Interviewer: The target is the putative DNA-binding transcriptional regulator AlpA, from Actinomycetes.

Target sequence: MESELLTPAELAAKLHKTAPALAQWRYRGMGPKFVKLGSGVRYRASDVEAWLDAQTRSQTGQVIPSV

Starting minibinder: PKKRLSDYSEEELRELMREFLRKVIPEIRKNGVWRVIIRDPDGSLVPIPLSFKMPEEFLIDLLAAIFMYLMGIDDDPEEAVKLMAEVFKEVLNQ

Computed backbone of the complex, before any changes:
Amino acid sequence: MESELLTPAELAAKLHKTAPALAQWRYRGMGPKFVKLGSGVRYRASDVEAWLDAQTRSQTGQVIPSV
Amino acid sequence: PKKRLSDYSEEELRELMREFLRKVIPEIRKNGVWRVIIRDPDGSLVPIPLSFKMPEEFLIDLLAAIFMYLMGIDDDPEEAVKLMAEVFKEVLNQ
Repeated sequence: MESELLTPAELAAKLHKTAPALAQWRYRGMGPKFVKLGSGVRYRASDVEAWLDAQTRSQTGQVIPSV
Repeated sequence: PKKRLSDYSEEELRELMREFLRKVIPEIRKNGVWRVIIRDPDGSLVPIPLSFKMPEEFLIDLLAAIFMYLMGIDDDPEEAVKLMAEVFKEVLNQ
């Protein structure tokens, strides 16, 4: 449903980041994928989870296989 | 503090944005860059340099987010981005 979208403020709170930090990620091509809707930005929960999975490590320099 | 954008009238936001940009834009013009350091809740420091070399869409996005951060507003930035885009053009023409 529509509740699968997060605002930058909601995502920032979940990640213990600030909205400016997330905005800088978007400019630099870092962080989760986002949807640009005119002036608005939204993050699909599935894209955030996929990004988090890609960050998951069991030791320095190793990426644990995931979706 | 949990301030919201709706705690301010549109006219109040525009005037606060003008004051913000009148400090920031001259710095970018004079120095090529304006730099702010953001502190994330985990204590880390995030330097954010802003310049007119950035695509305007991203510059406005960052200015709106930084404005809200400095004001203590914890809200969806969508309306602030729209207003900032308008006020940015206004201040650039001064």

Designer: All structures and outcomes here come from computer predictions, not laboratory measurements.

Interviewer: What does M54R+D61E+K82E do to the binder?

Designer: Predicted affinity decreases sharply. Position 54 still lies against the target's Y27, though now with a charged side chain. E61 keeps the salt bridge to target R26 and adds one to K36, while E82 gains a hydrogen bond to target S39. These contacts don't explain the loss, and no single substitution can be blamed.

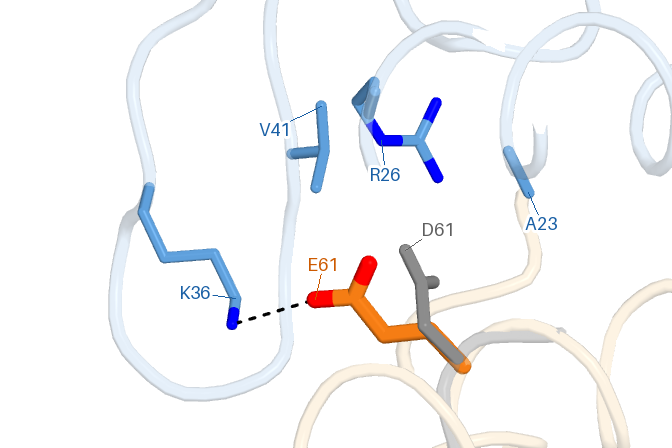
D61E beside target A23, R26, K36 and V41, with the old side chain gray, the new one orange and target residues blue. Throughout, dashed lines are the polar contacts of just the one model drawn; the description keeps to bonds found in a majority of the models.

Interviewer: How about I48T+F58L+K82F?

Designer: That design is predicted to bind much more weakly. In the starting binder, I48, F58 and K82 touch the target's P20, Y27 and S39, respectively. Shrinking two hydrophobic side chains may weaken those contacts, but the new complex is too uncertain to inspect.

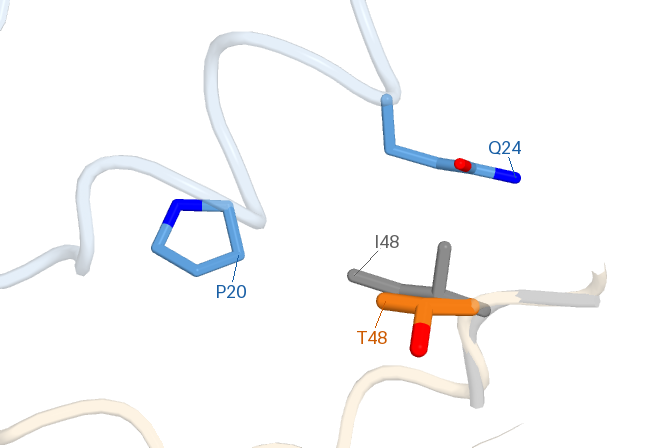
I48T with target P20 and Q24.

Interviewer: And D42S+E57R+E78Y?

Designer: It is predicted to bind worse. Binder position 42 loses only a marginal contact with target H16. R57 replaces a salt bridge to target K36 with a nearby positive charge, and Y78 lies along target G38, S39 and G40 but cannot pair with R42 as glutamate does. Either electrostatic change could contribute.

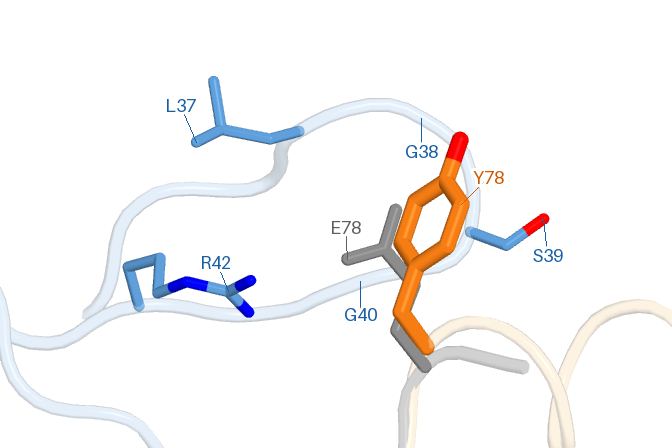
E78Y with target L37, G38, S39, G40 and R42.

Interviewer: What happens with M54E alone?

Designer: Predicted affinity decreases steeply. The binder's M54, in a loop, rests against target Y27, and with glutamate there is no reliable placement for the binder. Since the R54 design also fares badly, I infer that this aromatic ring prefers an uncharged, hydrophobic neighbor.

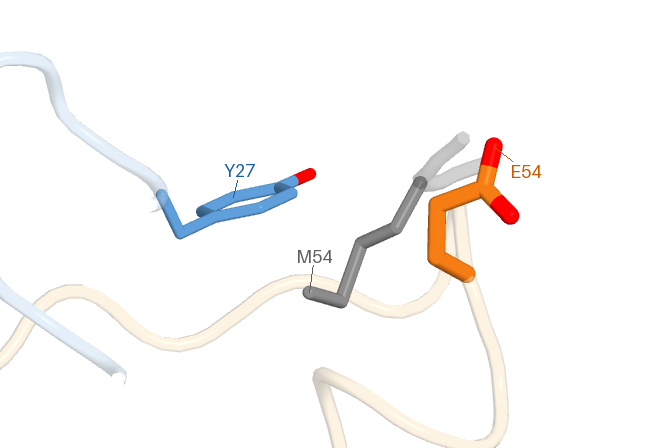
M54E with target Y27.

Interviewer: What about F58Y?

Designer: The design is predicted to bind more tightly, and it becomes the parent sequence. On the binder's second helix, F58 contacts target Y27, whereas Y58 contacts both Y27 and R26. Tyrosine keeps the ring and adds a polar tip, which may suit the neighboring arginine. Elsewhere, binder D42 gains a backbone hydrogen bond with target H16 and a salt bridge with K17, so the benefit may not be entirely local.

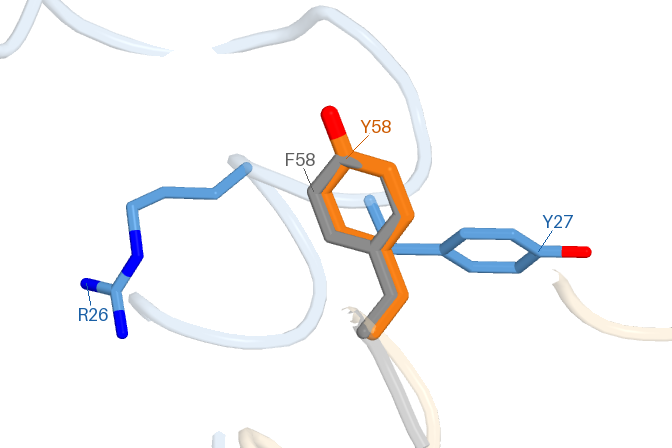
F58Y with target R26 and Y27.

Interviewer: On that parent sequence, how does I38F+E57D+D61E fare?

Designer: It is predicted to bind far worse. On the binder's first strand, I38 touches target T18 and P20, but F38 keeps only P20. The shorter D57 loses the salt bridge to target K36, while E61 retains the one to R26. Binder K82 picks up target S39, and Y58 loses its R26 contact. Even charge-preserving substitutions alter reach, though their effects can't be separated from that of F38.

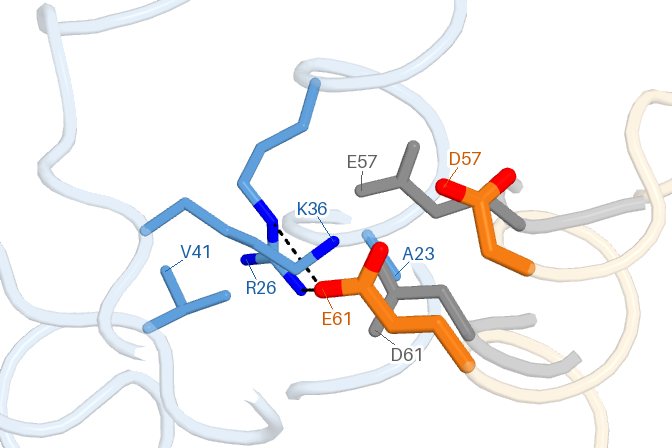
D61E and E57D with target A23, R26, K36 and V41.

Interviewer: What comes of E57S+P77E+Q94E?

Designer: Predicted affinity increases, so this is the new parent sequence, with Y58 retained. E77, on the binder's third helix, keeps proline's contact with target P8 and adds a salt bridge to R26. S57 gives up the bridge to target K36, which therefore looks dispensable here. Position 94 has no consistent target contact before or after. The new bridge is a plausible cause, but the substitutions arrive together.

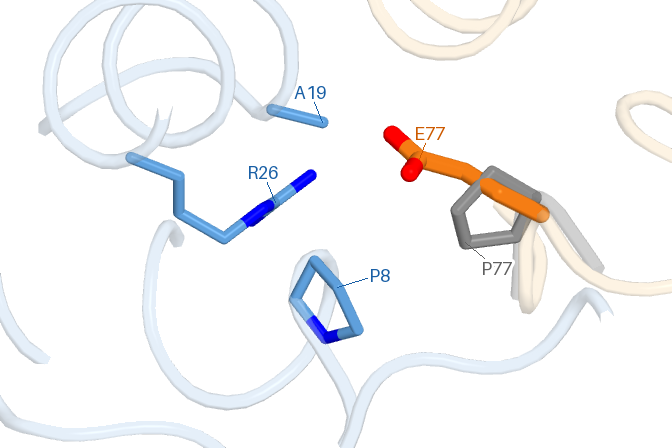
P77E with target P8, A19 and R26.

Interviewer: What does I48L do?

Designer: The binder is predicted to bind more weakly. On its second strand, isoleucine sits against target P20, whereas leucine meets Q24 instead. The two are equal in size but branch differently, so shape seems to matter beside that proline ring.

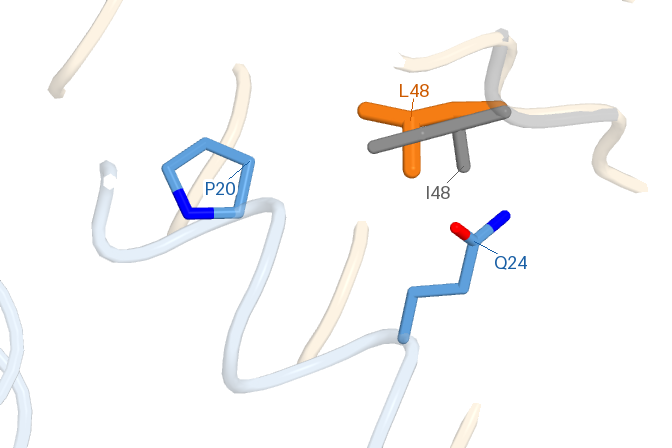
I48L with target P20 and Q24.

Interviewer: And P41D+D75E+E77L?

Designer: There is a large decrease in predicted affinity. In a binder loop, P41 touches target H16 and K17; D41 keeps H16, adding a backbone hydrogen bond, but loses K17. Position 75 only grazes target A9 either way. L77 loses both the P8 contact and the R26 salt bridge. Changes at 41 and 77 could each be costly.

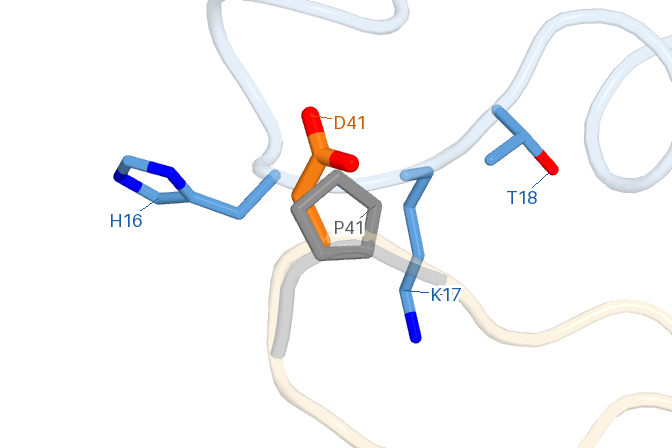
P41D with target H16, K17 and T18.

Interviewer: How does D40W+Y58F+A65G turn out?

Designer: It is predicted to bind much worse, and the modelled arrangement is too doubtful to show new contacts. In the parent sequence, D40 forms a salt bridge with target K17 and hydrogen bonds with T18, a network tryptophan is unlikely to reproduce. Y58F reverses an earlier gain, and A65G removes a methyl group lying against target P20 and may loosen the binder's helix.

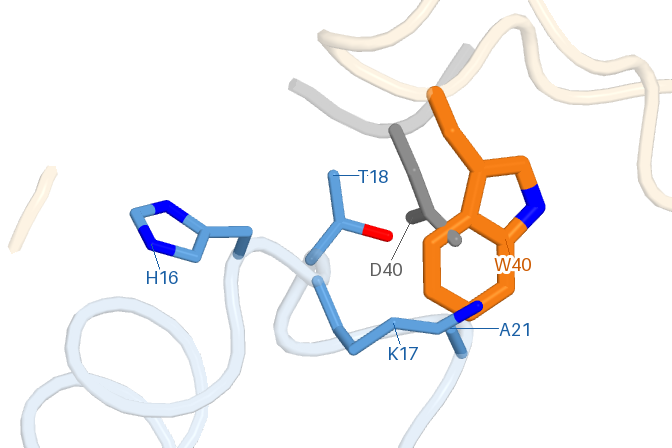
D40W, overlaid on the parent sequence's pose, with target H16, K17, T18 and A21.

Interviewer: What about R39L+E77D+E78Q?

Designer: Predicted affinity decreases. Binder position 39 remains at the fringe of target T18. D77 still touches target P8 but loses the R26 bridge, perhaps because it is shorter. Q78 trades the salt bridge with target R42 for a hydrogen bond and makes a backbone hydrogen bond with S39. Binder A65 also gains contact with target A19. These additions apparently don't make up for the lost charge pairs.

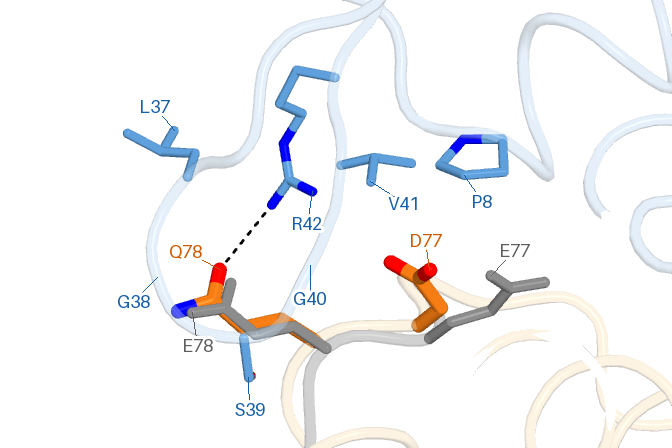
E78Q and E77D with target P8, S39, G40 and R42.

Interviewer: And D42S+Y58F+D61A?

Designer: This design is predicted to bind far more weakly. Binder position 42 stays peripheral, and F58 still meets target R26 and Y27, but A61 loses the R26 salt bridge. Binder D40 also loses its hydrogen bonds to target T18, and V46 its contact with A21, while I48 picks up Q24. The lost bridge is a suspect, though the disturbance is widespread.

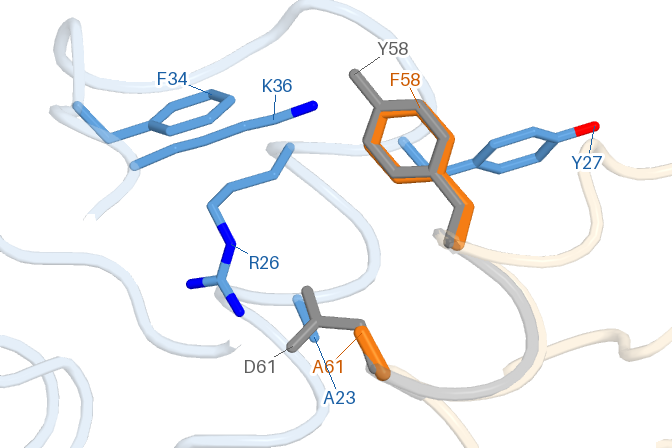
Y58F and D61A with target A23, R26, Y27, F34 and K36.

Interviewer: What does E77Y do by itself?

Designer: It is predicted to bind worse. Tyrosine keeps the contact with target P8 but offers R26 a hydrogen bond in place of a salt bridge. Binder D76 loses target T7 and R42, and V81 loses S39. Together with the L77 and D77 designs, this suggests that both glutamate's charge and its length matter.

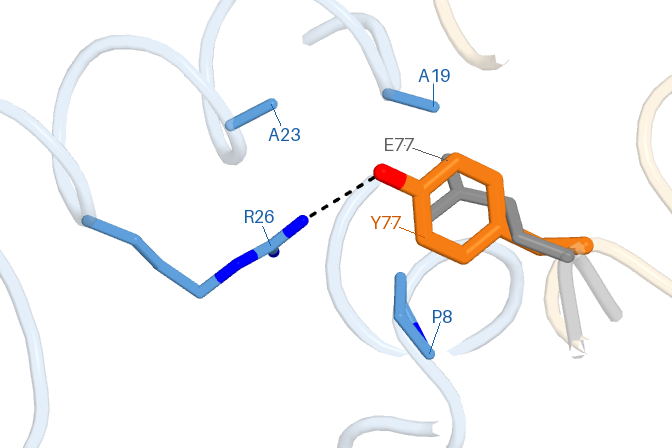
E77Y with target P8, A19, A23 and R26.

Interviewer: How about I38P+P47G+I48Q?

Designer: Predicted affinity decreases greatly. In the parent sequence, both isoleucines touch target P20, and the backbone of P47 hydrogen bonds to target Q24. The variant has no trustworthy modelled position, so I can only infer that proline and glycine disturb the binder's strands while glutamine removes a hydrophobic contact.

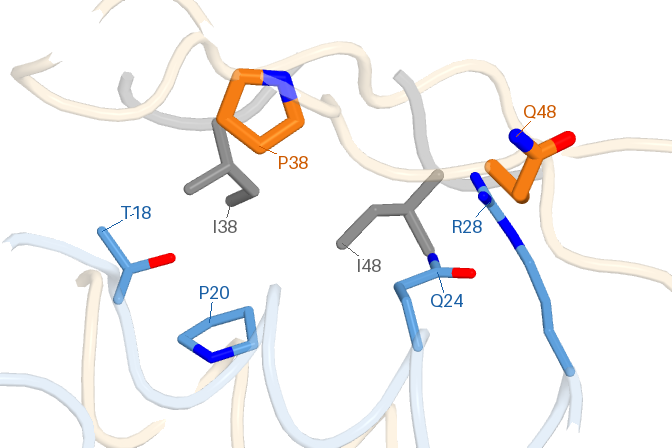
I48Q and I38P with target T18, P20, Q24 and R28.

Interviewer: What happens with D40I?

Designer: The binder is predicted to bind much more weakly. Isoleucine touches target T18, but the K17 salt bridge and the hydrogen bonds to T18's side chain and backbone disappear. Binder V46 loses target A21, while I48 and P55 gain Q24 and Y27, respectively. This isolated substitution suggests that hydrophobic contact cannot replace aspartate's polar network, consistent with the W40 design.

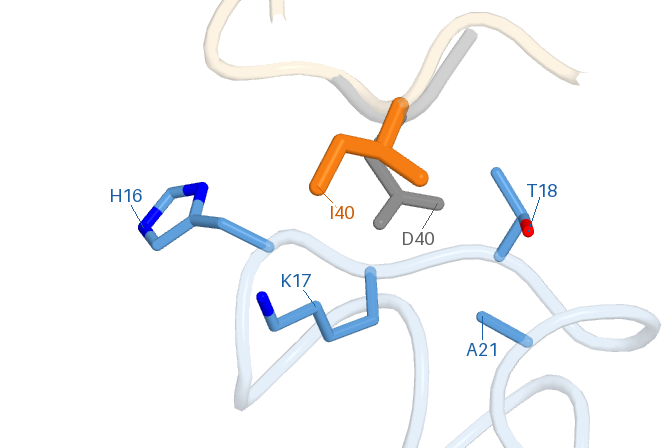
D40I with target H16, K17, T18 and A21.

Interviewer: And Y58L?

Designer: Predicted affinity decreases sharply. Leucine keeps the contact with target Y27 but loses R26, and binder V46 loses target A21. With tyrosine ahead of both phenylalanine and leucine, the site seems to favor a long aromatic side chain with a polar end.

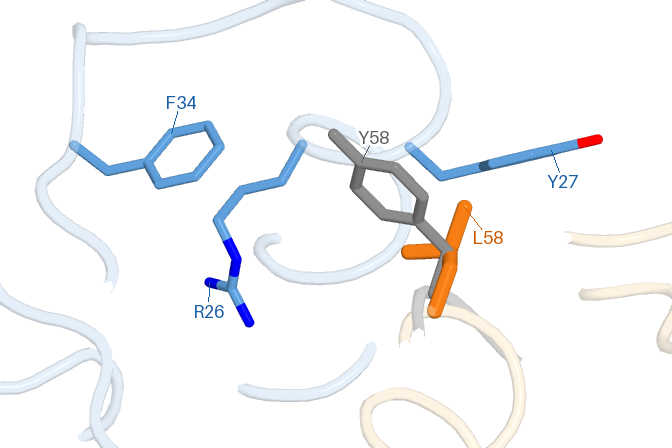
Y58L with target R26, Y27 and F34.

Interviewer: What about P49Y?

Designer: Predicted affinity is essentially unchanged, so the parent sequence stays. Either residue at binder position 49 only brushes target Q24, although neighboring I48 gains contact with it. The larger ring seems to find little to engage.

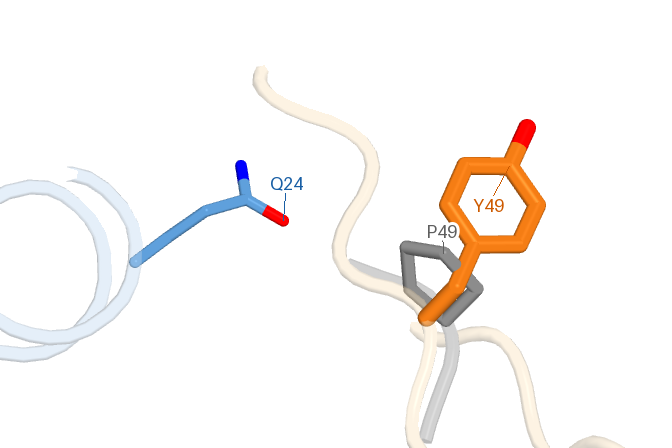
P49Y with target Q24.

Interviewer: Which design is best overall?

Designer: The one carrying E57S+F58Y+P77E+Q94E, which is predicted to bind far better than the starting binder and has a confidently modelled interface.

Final sequence: PKKRLSDYSEEELRELMREFLRKVIPEIRKNGVWRVIIRDPDGSLVPIPLSFKMPESYLIDLLAAIFMYLMGIDDDEEEAVKLMAEVFKEVLNE

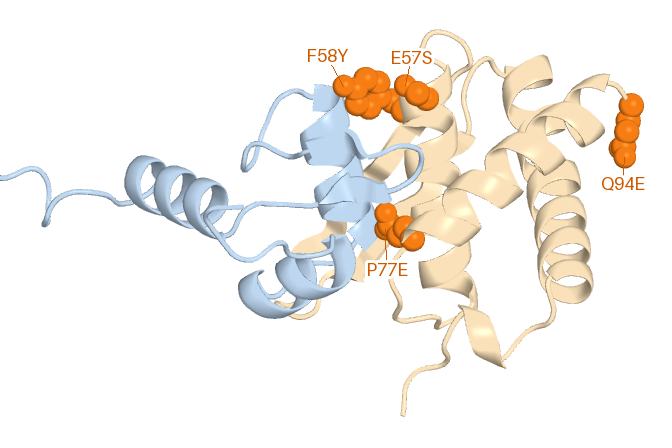
The final complex, with the target pale blue, the binder pale orange and side chains that differ from the start as orange spheres.

Interviewer: What does this target want from a binder?

Designer: The predictions favor hydrophobic contacts bordered by well-placed acids. The binder's I38, I48, A65, I66 and Y69 surround target P20, with isoleucine preferred to leucine at 48. Target Y27 is best served by methionine at binder position 54 and tyrosine at 58, which also reaches R26.

Among the binder's acids, D40 engages target K17 and T18, D61 and E77 pair with R26, and D76 and E78 pair with R42. Single substitutions support D40 and E77, while the case for the others rests on modelled contacts or combined changes. Position 49 tolerates tyrosine, and the best design does without a bridge from 57 to target K36.

The predictions argue against charge at binder position 54, hydrophobic replacements at 40, smaller side chains at 58 and removing the acids that face the target's arginines.